# Fitting a minibinder to a Holliday junction resolvase

The surface this minibinder covers is an arginine-rich helix and its flanking loops on a Holliday junction resolvase, an enzyme that cuts four-way DNA junctions.

Target sequence: MKRSFNRDEFVGSLDSRQKGARYERELARKFRAEGYDARRGQQYCGANGDADVVGLPGIHVEAKRVDRLQLQNAMDQAVRDARPGELPAVFHRKNNCKTLVTMRIDDWFKIYREWEAGNEVD

Starting binder: MSELNKDDYVWLDIGLYKGGELKVYGWALVPKDSKFAKRAVKKLAKLAKKHGATLSVEADPEVSEKALKKWAKKGPAKLRKIMKSFKKVLKQ

The predicted pose of the binder on its target:
């Protein structure tokens, strides 16, 4: 009441030194902008084996913020960690680049066929 | 709705840590000068300290028009839910 908070006063005790954790928050905000109730999945209360970002229905998100990505290893991890019925996807970004999403080709076609079918409506 | 400006808003990501473990997590999109949000954060900080827990708050001003339209009006409700969750976990 006596003084208003500014943006700096909202910053609390937070260790943001890990580049990966910062990227996961960035992804969650991007998913929220698309309308999804998304958040980071790490050490979620009562949760075990959470994706790096949760709240994107049907997708297991593996998030990688590195300049030199071992993409096959990241995909293998996403496949192992995905729950039954989820499509594993690696969201990854290099310095000074936009985020890219990588999926196995068969999983990508599951999405593509639904999008294509929607475009046939007149 | 035409009165909402994305530059007046900020994301808040709020976490409660106890014993080094994240016990409660929530987020909200709120005005930068929100008295309600500031009072809520102060109350959460006092509650966390009283129970030997740590409050984590991250603020991010990168707000898109799409996000503003989707989440701005839900901010108070999301903050109330976070406060309720904190009280529940800390009283166990």
């Amino acid at each position: 009441m006596k003084r208003s908070f500014n943006r700096d006063e909202f910053v609390g005790s937070l260790d943001s030194r890990q580049k990966g954790a910062r990227y996961e928050r960035e992804l969650a905000r991007k998913f929220r902008a698309e309308g999804y109730d998304a958040r980071r999945g790490q050490q979620y209360c009562g949760a075990n084996g959470d994706a790096d970002v949760v709240g994107l229905p049907g997708i297991h998100v593996e998030a990688k913020r590195v300049d030199r990505l071992q993409l096959q290893n990241a995909m293998d991890q996403a496949v192992r960690d995905a729950r039954p019925g989820e499509l594993p996807a690696v969201f990854h970004r290099k310095n000074n680049c936009k985020t890219l999403v990588t999926m196995r080709i068969d999983d990508w076609f599951k999405i593509y066929r639904e999008w294509e079918a929607g475009n046939e409506v007149d | 709705m035409s009165e909402l400006n994305k530059d007046d808003y900020v994301w808040l990501d709020i976490g409660l840590y106890k014993g080094g473990e994240l016990k409660v997590y929530g987020w909200a999109l709120v005005p930068k000068d929100s008295k309600f949000a500031k009072r809520a954060v102060k109350k959460l900080a006092k509650l966390a300290k009283k129970h030997g827990a740590t409050l984590s708050v991250e603020a991010d001003p990168e707000v898109s028009e799409k996000a503003l339209k989707k989440w701005a009006k839900k901010g108070p409700a999301k903050l109330r839910k976070i406060m309720k969750s904190f009280k529940k976990v800390l009283k166990q």

At the outset, the binder's three strands and second helix do most of the touching. Binder Trp11, Trp27 and Trp71 gather around target Arg32, while binder Asp13, Glu58 and Asp60 pair with target arginines.

All structures and binding outcomes here are computed, with no laboratory measurement behind them. Each round mutates the template, meaning the best design so far, and is judged against it.

## Round 1: Y25L, E58Q and P61E

What follows from changing two strand residues and a loop proline?

Prediction: The modelled interface improves greatly, and this design becomes the template. Binder Tyr25 had a hydrogen bond to target Arg32 and lay against Arg39; leucine keeps no lasting contact. Binder Gln58 still rests on target Arg25, trading the salt bridge for a hydrogen bond to Asp8. Position 61 makes no steady contact either way. The binder shifts, bringing its Val24 onto target Arg39 and Gln42. No mutation can be credited individually.

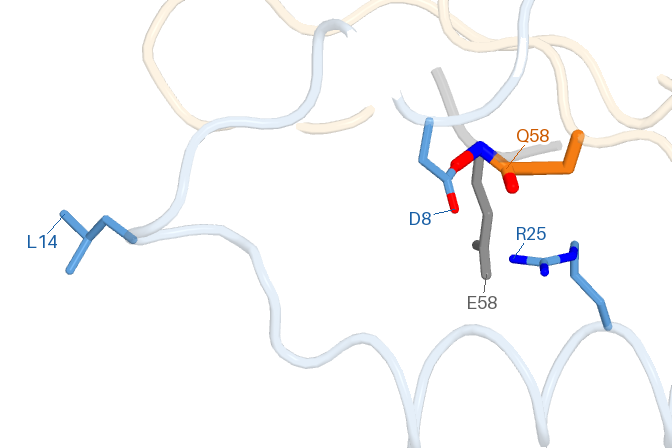
E58Q beside target Asp8, Leu14 and Arg25, with the old side chain gray, the new one orange and target residues blue. The close-ups each come from a single predicted structure, whose polar contacts are dashed; the discussion ignores those that don't recur across predictions.

## Round 2: V57K

How does lysine fare in the binder's third strand?

Prediction: Binding is predicted to be sharply reduced, with no reliable docking. Binder Val57 only grazes the target from Phe5 to Asp8. A positive charge may be unwelcome so near target Arg7.

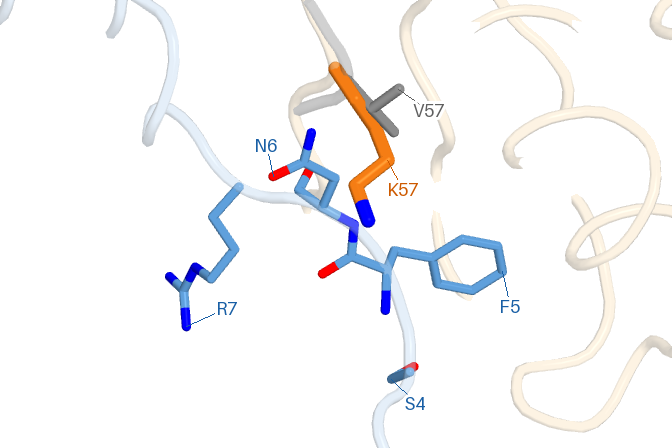
V57K laid onto the template's pose, near target Ser4, Phe5, Asn6 and Arg7.

## Round 3: K66L

What happens when leucine replaces a lysine on the binder's second helix?

Prediction: Predicted binding is essentially unchanged, so the template stays. Binder Lys66 lies against target Ala33 and pairs with Glu34, whereas leucine merely brushes Ala33. The binder moves and picks up contacts with target Phe5, Glu9 and Phe10, which may offset the lost salt bridge.

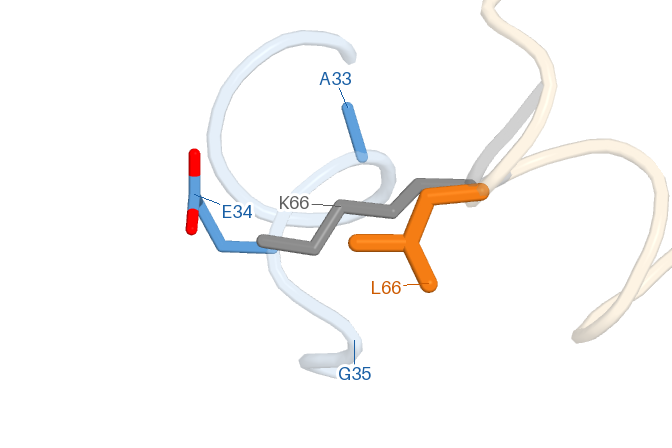
K66L near target Ala33, Glu34 and Gly35, with the old binder laid onto the new pose.

## Round 4: V24P and Q58E

How do a proline in the second strand and a return to Glu58 combine?

Prediction: The modelled interface deteriorates badly, leaving no dependable pose. Binder Val24 makes a backbone hydrogen bond to target Gln42, which proline, lacking an amide hydrogen, could disturb. Binder Glu58 would put an acid where glutamine bonds to target Asp8. Either could be responsible.

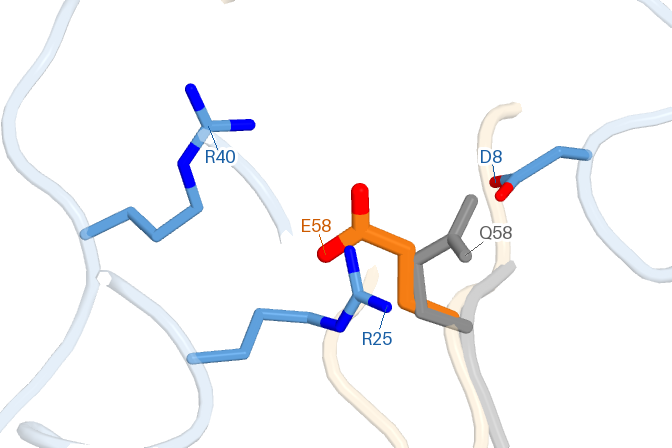
Q58E laid onto the template's pose, near target Asp8, Arg25 and Arg40.

## Round 5: K23V

What does a short, branched side chain do at binder position 23?

Prediction: Predicted affinity decreases steeply, and the binder cannot be placed with confidence. Its Lys23 only skims target Gln42, so the contacts do not explain the drop, though length or charge may matter.

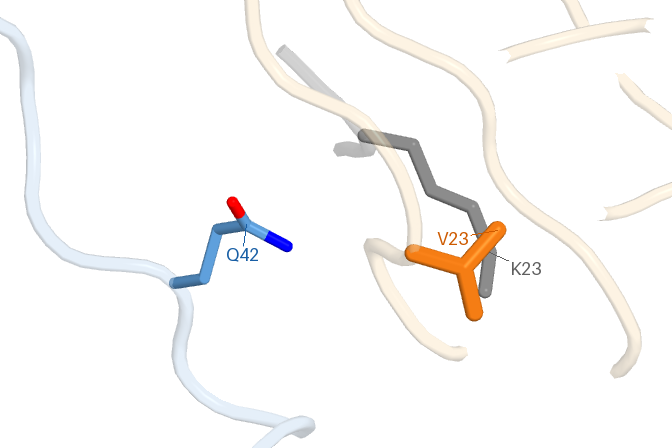
K23V beside target Gln42.

## Round 6: V57E

How does glutamate compare with valine at binder position 57?

Prediction: Predicted affinity holds about level, and the template keeps valine. Glutamate reaches further, resting on target Phe5 and hydrogen bonding to the Asn6 backbone. Since lysine fares so poorly here, charge seems to matter more than length.

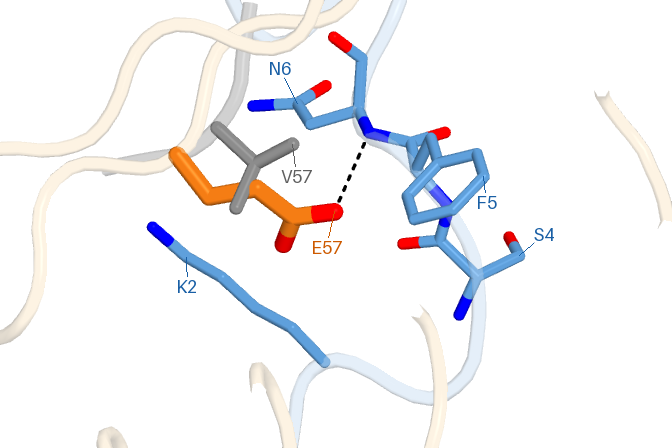
V57E near target Lys2, Ser4, Phe5 and Asn6.

## Round 7: E21G and K66R

What comes of pairing a glycine in the second strand with an arginine in the second helix?

Prediction: Predicted binding is improved, and both mutations enter the template. Binder position 21 remains only lightly in touch with the loop around target Gln43. Binder Arg66 keeps the contact with target Ala33 and the salt bridge to Glu34, and now also lies against that glutamate. Its broader charged group may fit better, but the glycine could contribute too.

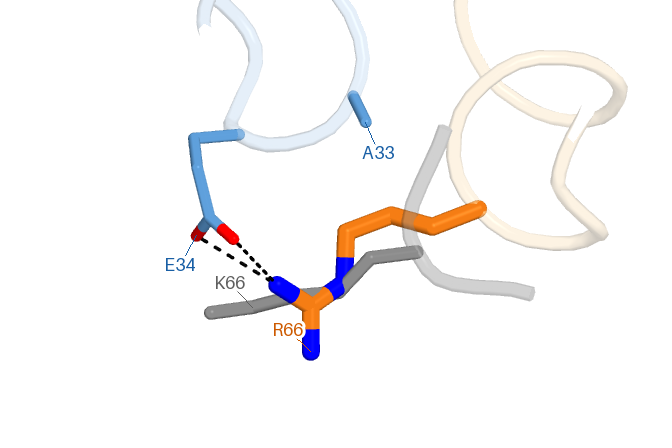
K66R beside target Ala33 and Glu34.

## Round 8: A67L

What is the effect of enlarging an alanine on the second helix?

Prediction: The modelled interface deteriorates severely, and no trustworthy pose emerges. Binder Ala67 sits directly against target Ala33. Two alanines let helices approach closely, and leucine probably needs more room than exists.

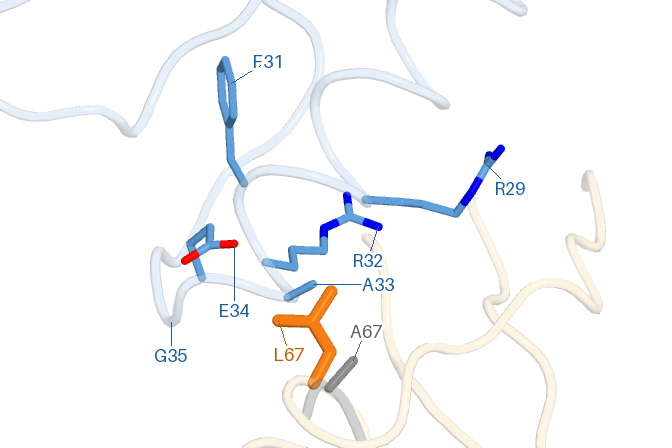
A67L laid onto the template's pose, near target Arg29, Arg32, Ala33 and Gly35.

## Round 9: L55N, R66F and K70G

What follows from one strand mutation and two helix mutations?

Prediction: Predicted affinity decreases drastically, with the docking left uncertain. Binder Leu55 has no steady target contact to lose. Phenylalanine cannot reproduce binder Arg66's pairing with target Glu34, and glycine removes the Lys70 side chain that covers target Gly35. Glycine may also weaken the helix, but the causes cannot be separated.

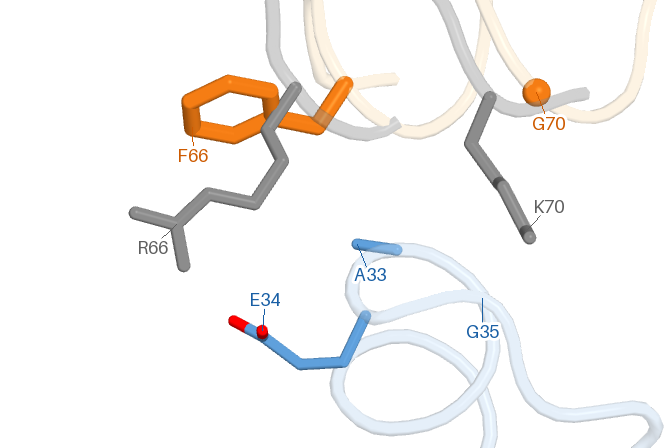
R66F and K70G near target Ala33, Glu34 and Gly35.

## Round 10: Y17P and R66A

How does the binder respond to proline in its first strand and alanine at position 66?

Prediction: A large reduction in binding is predicted, without a credible pose. Binder Tyr17 makes no lasting target contact at this stage, but proline could distort its strand. Alanine gives up the salt bridge to target Glu34, although leucine's earlier result suggests that loss alone is tolerable.

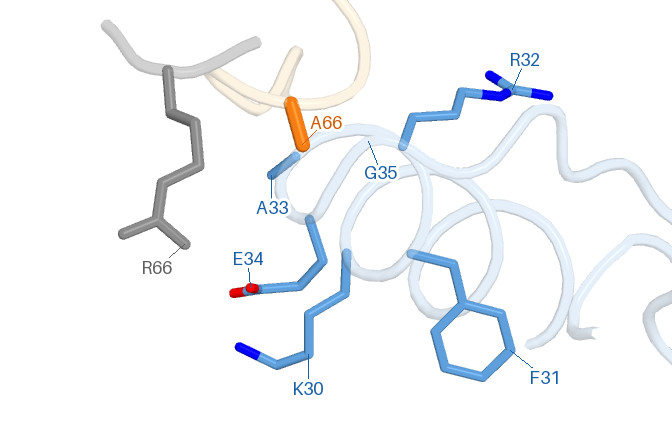
R66A laid onto the template's pose, near target Arg32, Ala33, Glu34 and Gly35.

## Round 11: K23R

What does exchanging one basic residue for another do at position 23?

Prediction: Predicted affinity increases, making this the new template. Where binder Lys23 just brushes target Gln42 and Tyr44, arginine settles against Tyr44, and binder Gln92 gains a hydrogen bond to that tyrosine. Arginine's flat, charged end suits aromatic rings. Together with valine's result, this suggests a preference for a long, basic side chain.

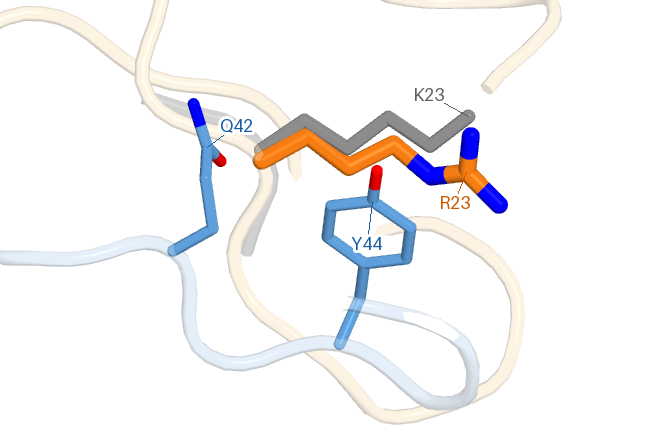
K23R beside target Gln42 and Tyr44.

## Round 12: V24Y, P31I and A59Q

How do three larger side chains along the binder's strands fare?

Prediction: The modelled interface deteriorates, so the template stands. Binder Tyr24 retains the contact with target Arg39 and the backbone bond to Gln42, but loses valine's packing on Gln42. Binder position 31 still has no steady contact, and position 59 still only grazes the target near Phe5. Binder Asp13, Trp71 and Gln92 also lose contacts with target Arg25, Tyr36 and Tyr44 respectively, which may add to the cost.

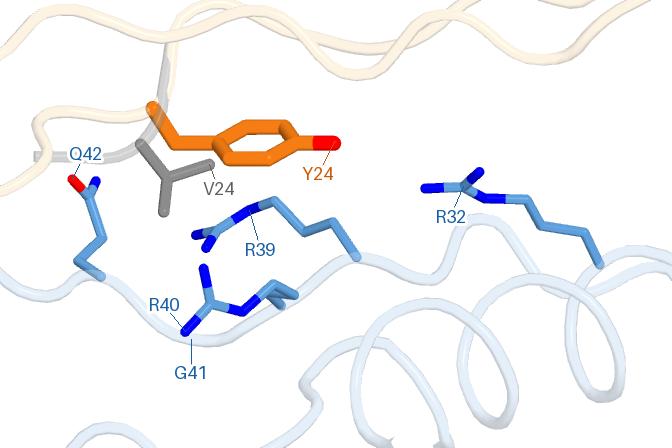
V24Y near target Arg32, Arg39, Arg40, Gly41 and Gln42.

## Round 13: L22I and P31F

What happens with isoleucine and phenylalanine in the second strand?

Prediction: Predicted binding is heavily reduced, and no convincing pose remains. Binder Leu22 pairs backbone to backbone with target Gln43 and Tyr44 and leans on Gln43. Isoleucine branches nearer the backbone and might upset that fit. Binder Pro31 has no steady target contact, yet replacing it could affect the fold.

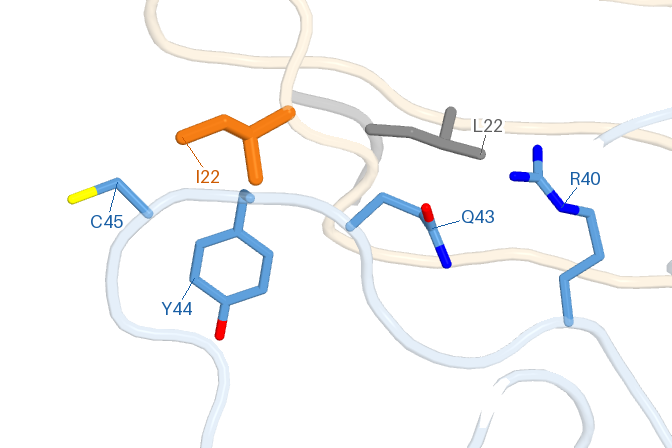
L22I laid onto the template's pose, near target Arg40, Gln43, Tyr44 and Cys45.

## Round 14: Q58E

What does restoring Glu58 do on its own?

Prediction: Predicted affinity decreases markedly. Binder Gln58 rests on target Arg25, and glutamate adds a salt bridge to it. However, the pose shifts: binder Asp13 loses its contact with Arg25, Asp60 its salt bridge to that arginine, and Gln92 its bond to target Tyr44. The new acid may compete with its neighbours for Arg25, so a new salt bridge need not be a net gain.

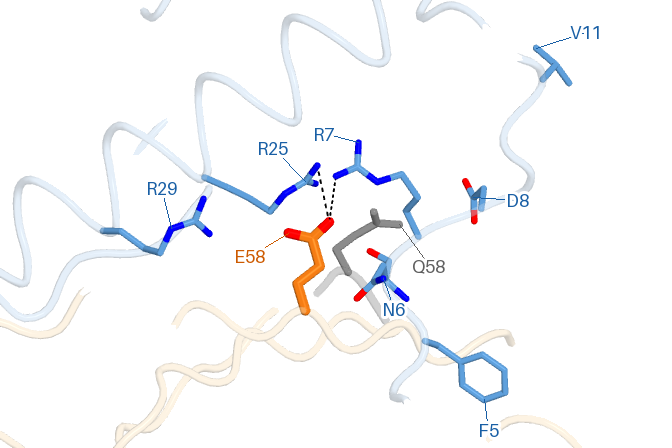
Q58E with nearby target residues including Asp8, Arg25 and Arg29.

## Round 15: W27Y, Q58E and W71F

What results when two tryptophans become smaller aromatics alongside Glu58?

Prediction: The modelled interface suffers a major deterioration, with no reliable placement. Binder Trp27 hydrogen bonds to target Asp37 and the Ala38 backbone. Binder Trp71 bonds to the target's Arg32 backbone, which phenylalanine's ring cannot do. Smaller rings would probably cover Arg32 less well, but Q58E is already costly alone, so their share is unknown.

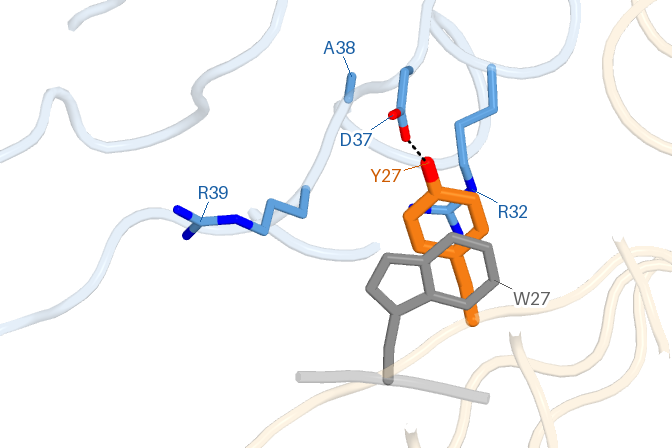
W27Y near target Arg32, Asp37, Ala38 and Arg39.

## Round 16: D33E and K78M

How do a longer loop acid and a neutral helix residue affect the complex?

Prediction: Predicted binding is strongly reduced, and the pose shifts. Binder Glu33 just reaches target Ser4, where aspartate had no steady contact. Methionine loses binder Lys78's salt bridge to target Asp37 and offers no lasting replacement. That seems the likelier cause, though it is not tested alone.

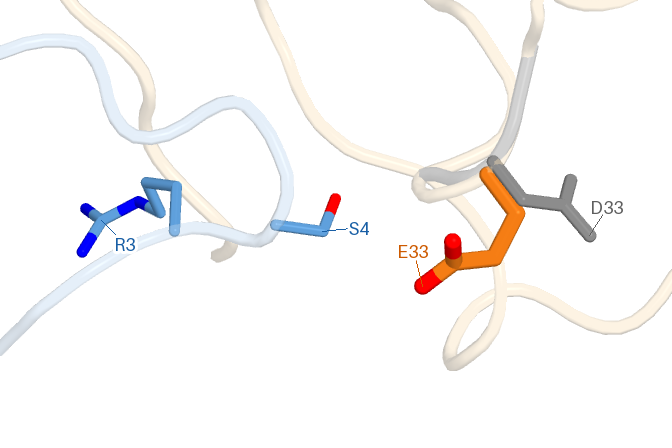
D33E near target Arg3 and Ser4.

## Round 17: Y17T, L55W and K70T

What comes of introducing two threonines and a tryptophan?

Prediction: Affinity is predicted to decrease substantially. Binder Tyr17 now lies against target Ser13 and hydrogen bonds to Asp15; threonine does neither. Binder Trp55 finds no steady partner where leucine brushed target Gly12, and Thr70 scarcely reaches target Gly35, which lysine covered. The binder also moves, losing contacts with target Gln42 and Tyr44. The damage may well be shared.

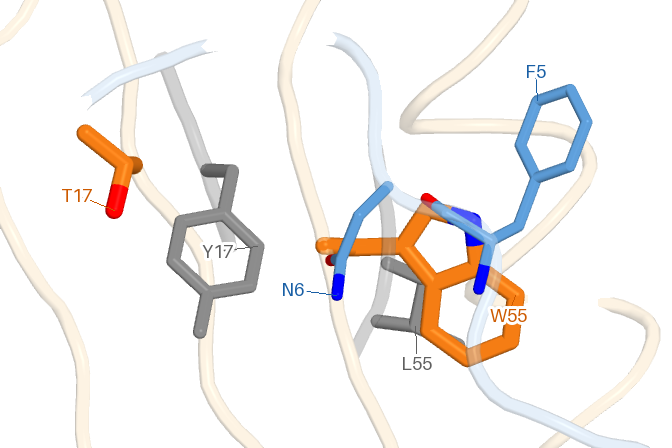
L55W and Y17T with target Phe5 and Asn6, the old binder laid onto the new pose.

## Round 18: V24N and E62D

How do a polar strand residue and a shorter loop acid fare together?

Prediction: The modelled interface deteriorates, leaving the template in place. Binder Asn24 adds hydrogen bonds to target Gln42 and the backbone of Arg40 and Gly41, but loses valine's packing on Gln42. Binder Asp62 forms a salt bridge with target Arg29, which glutamate only grazed. Meanwhile binder Asp13 and Gln92 lose contacts with target Arg25 and Tyr44. The new polar bonds may not repay those losses.

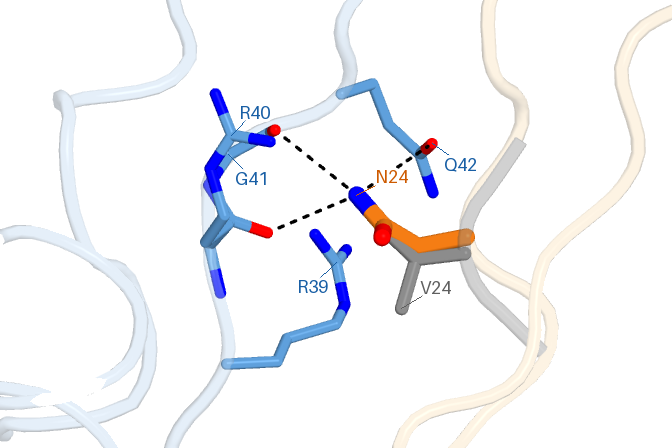
V24N near target Arg39, Arg40, Gly41 and Gln42.

## The resulting design

The best design comes from round 11 and carries E21G, K23R, Y25L, E58Q, P61E and K66R. Its predicted binding is greatly improved over the start, and its interface is modelled with confidence.

Final binder: MSELNKDDYVWLDIGLYKGGGLRVLGWALVPKDSKFAKRAVKKLAKLAKKHGATLSVQADEEVSERALKKWAKKGPAKLRKIMKSFKKVLKQ

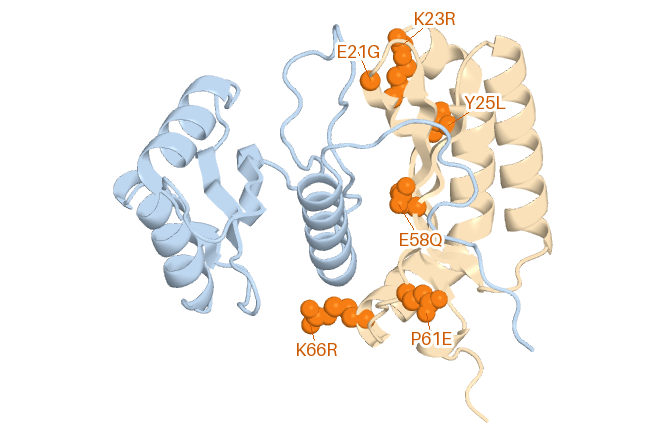
The final complex, with the target pale blue, the binder pale orange and side chains that differ from the start as orange spheres.

## What this target wants from a binder

The predictions favor an aromatic core, with binder Trp11, Trp27 and Trp71 around target Arg32, and charged partners around it. Binder Asp13 pairs with target Arg32, Asp60 with Arg25 and Arg29, Arg66 with Glu34, and Lys78 with Asp37. Most of these roles rest on modelled contacts rather than single mutations.

Along the target loop from Arg39 to Tyr44, they favor backbone pairing through binder Leu22 and Val24, with arginine at position 23 against the tyrosine. At the edges, binder Tyr17 meets target Asp15, and Val41 and Val57 rest on target Phe10.

The clearest lessons come from single mutations: the predictions favor neutral glutamine over glutamate at binder position 58 and a small alanine at 67, and disfavor valine at 23 and lysine at 57. Combined mutations suggest caution with new prolines in the strands. Extra salt bridges and hydrogen bonds are best judged by what happens to the contacts already in place.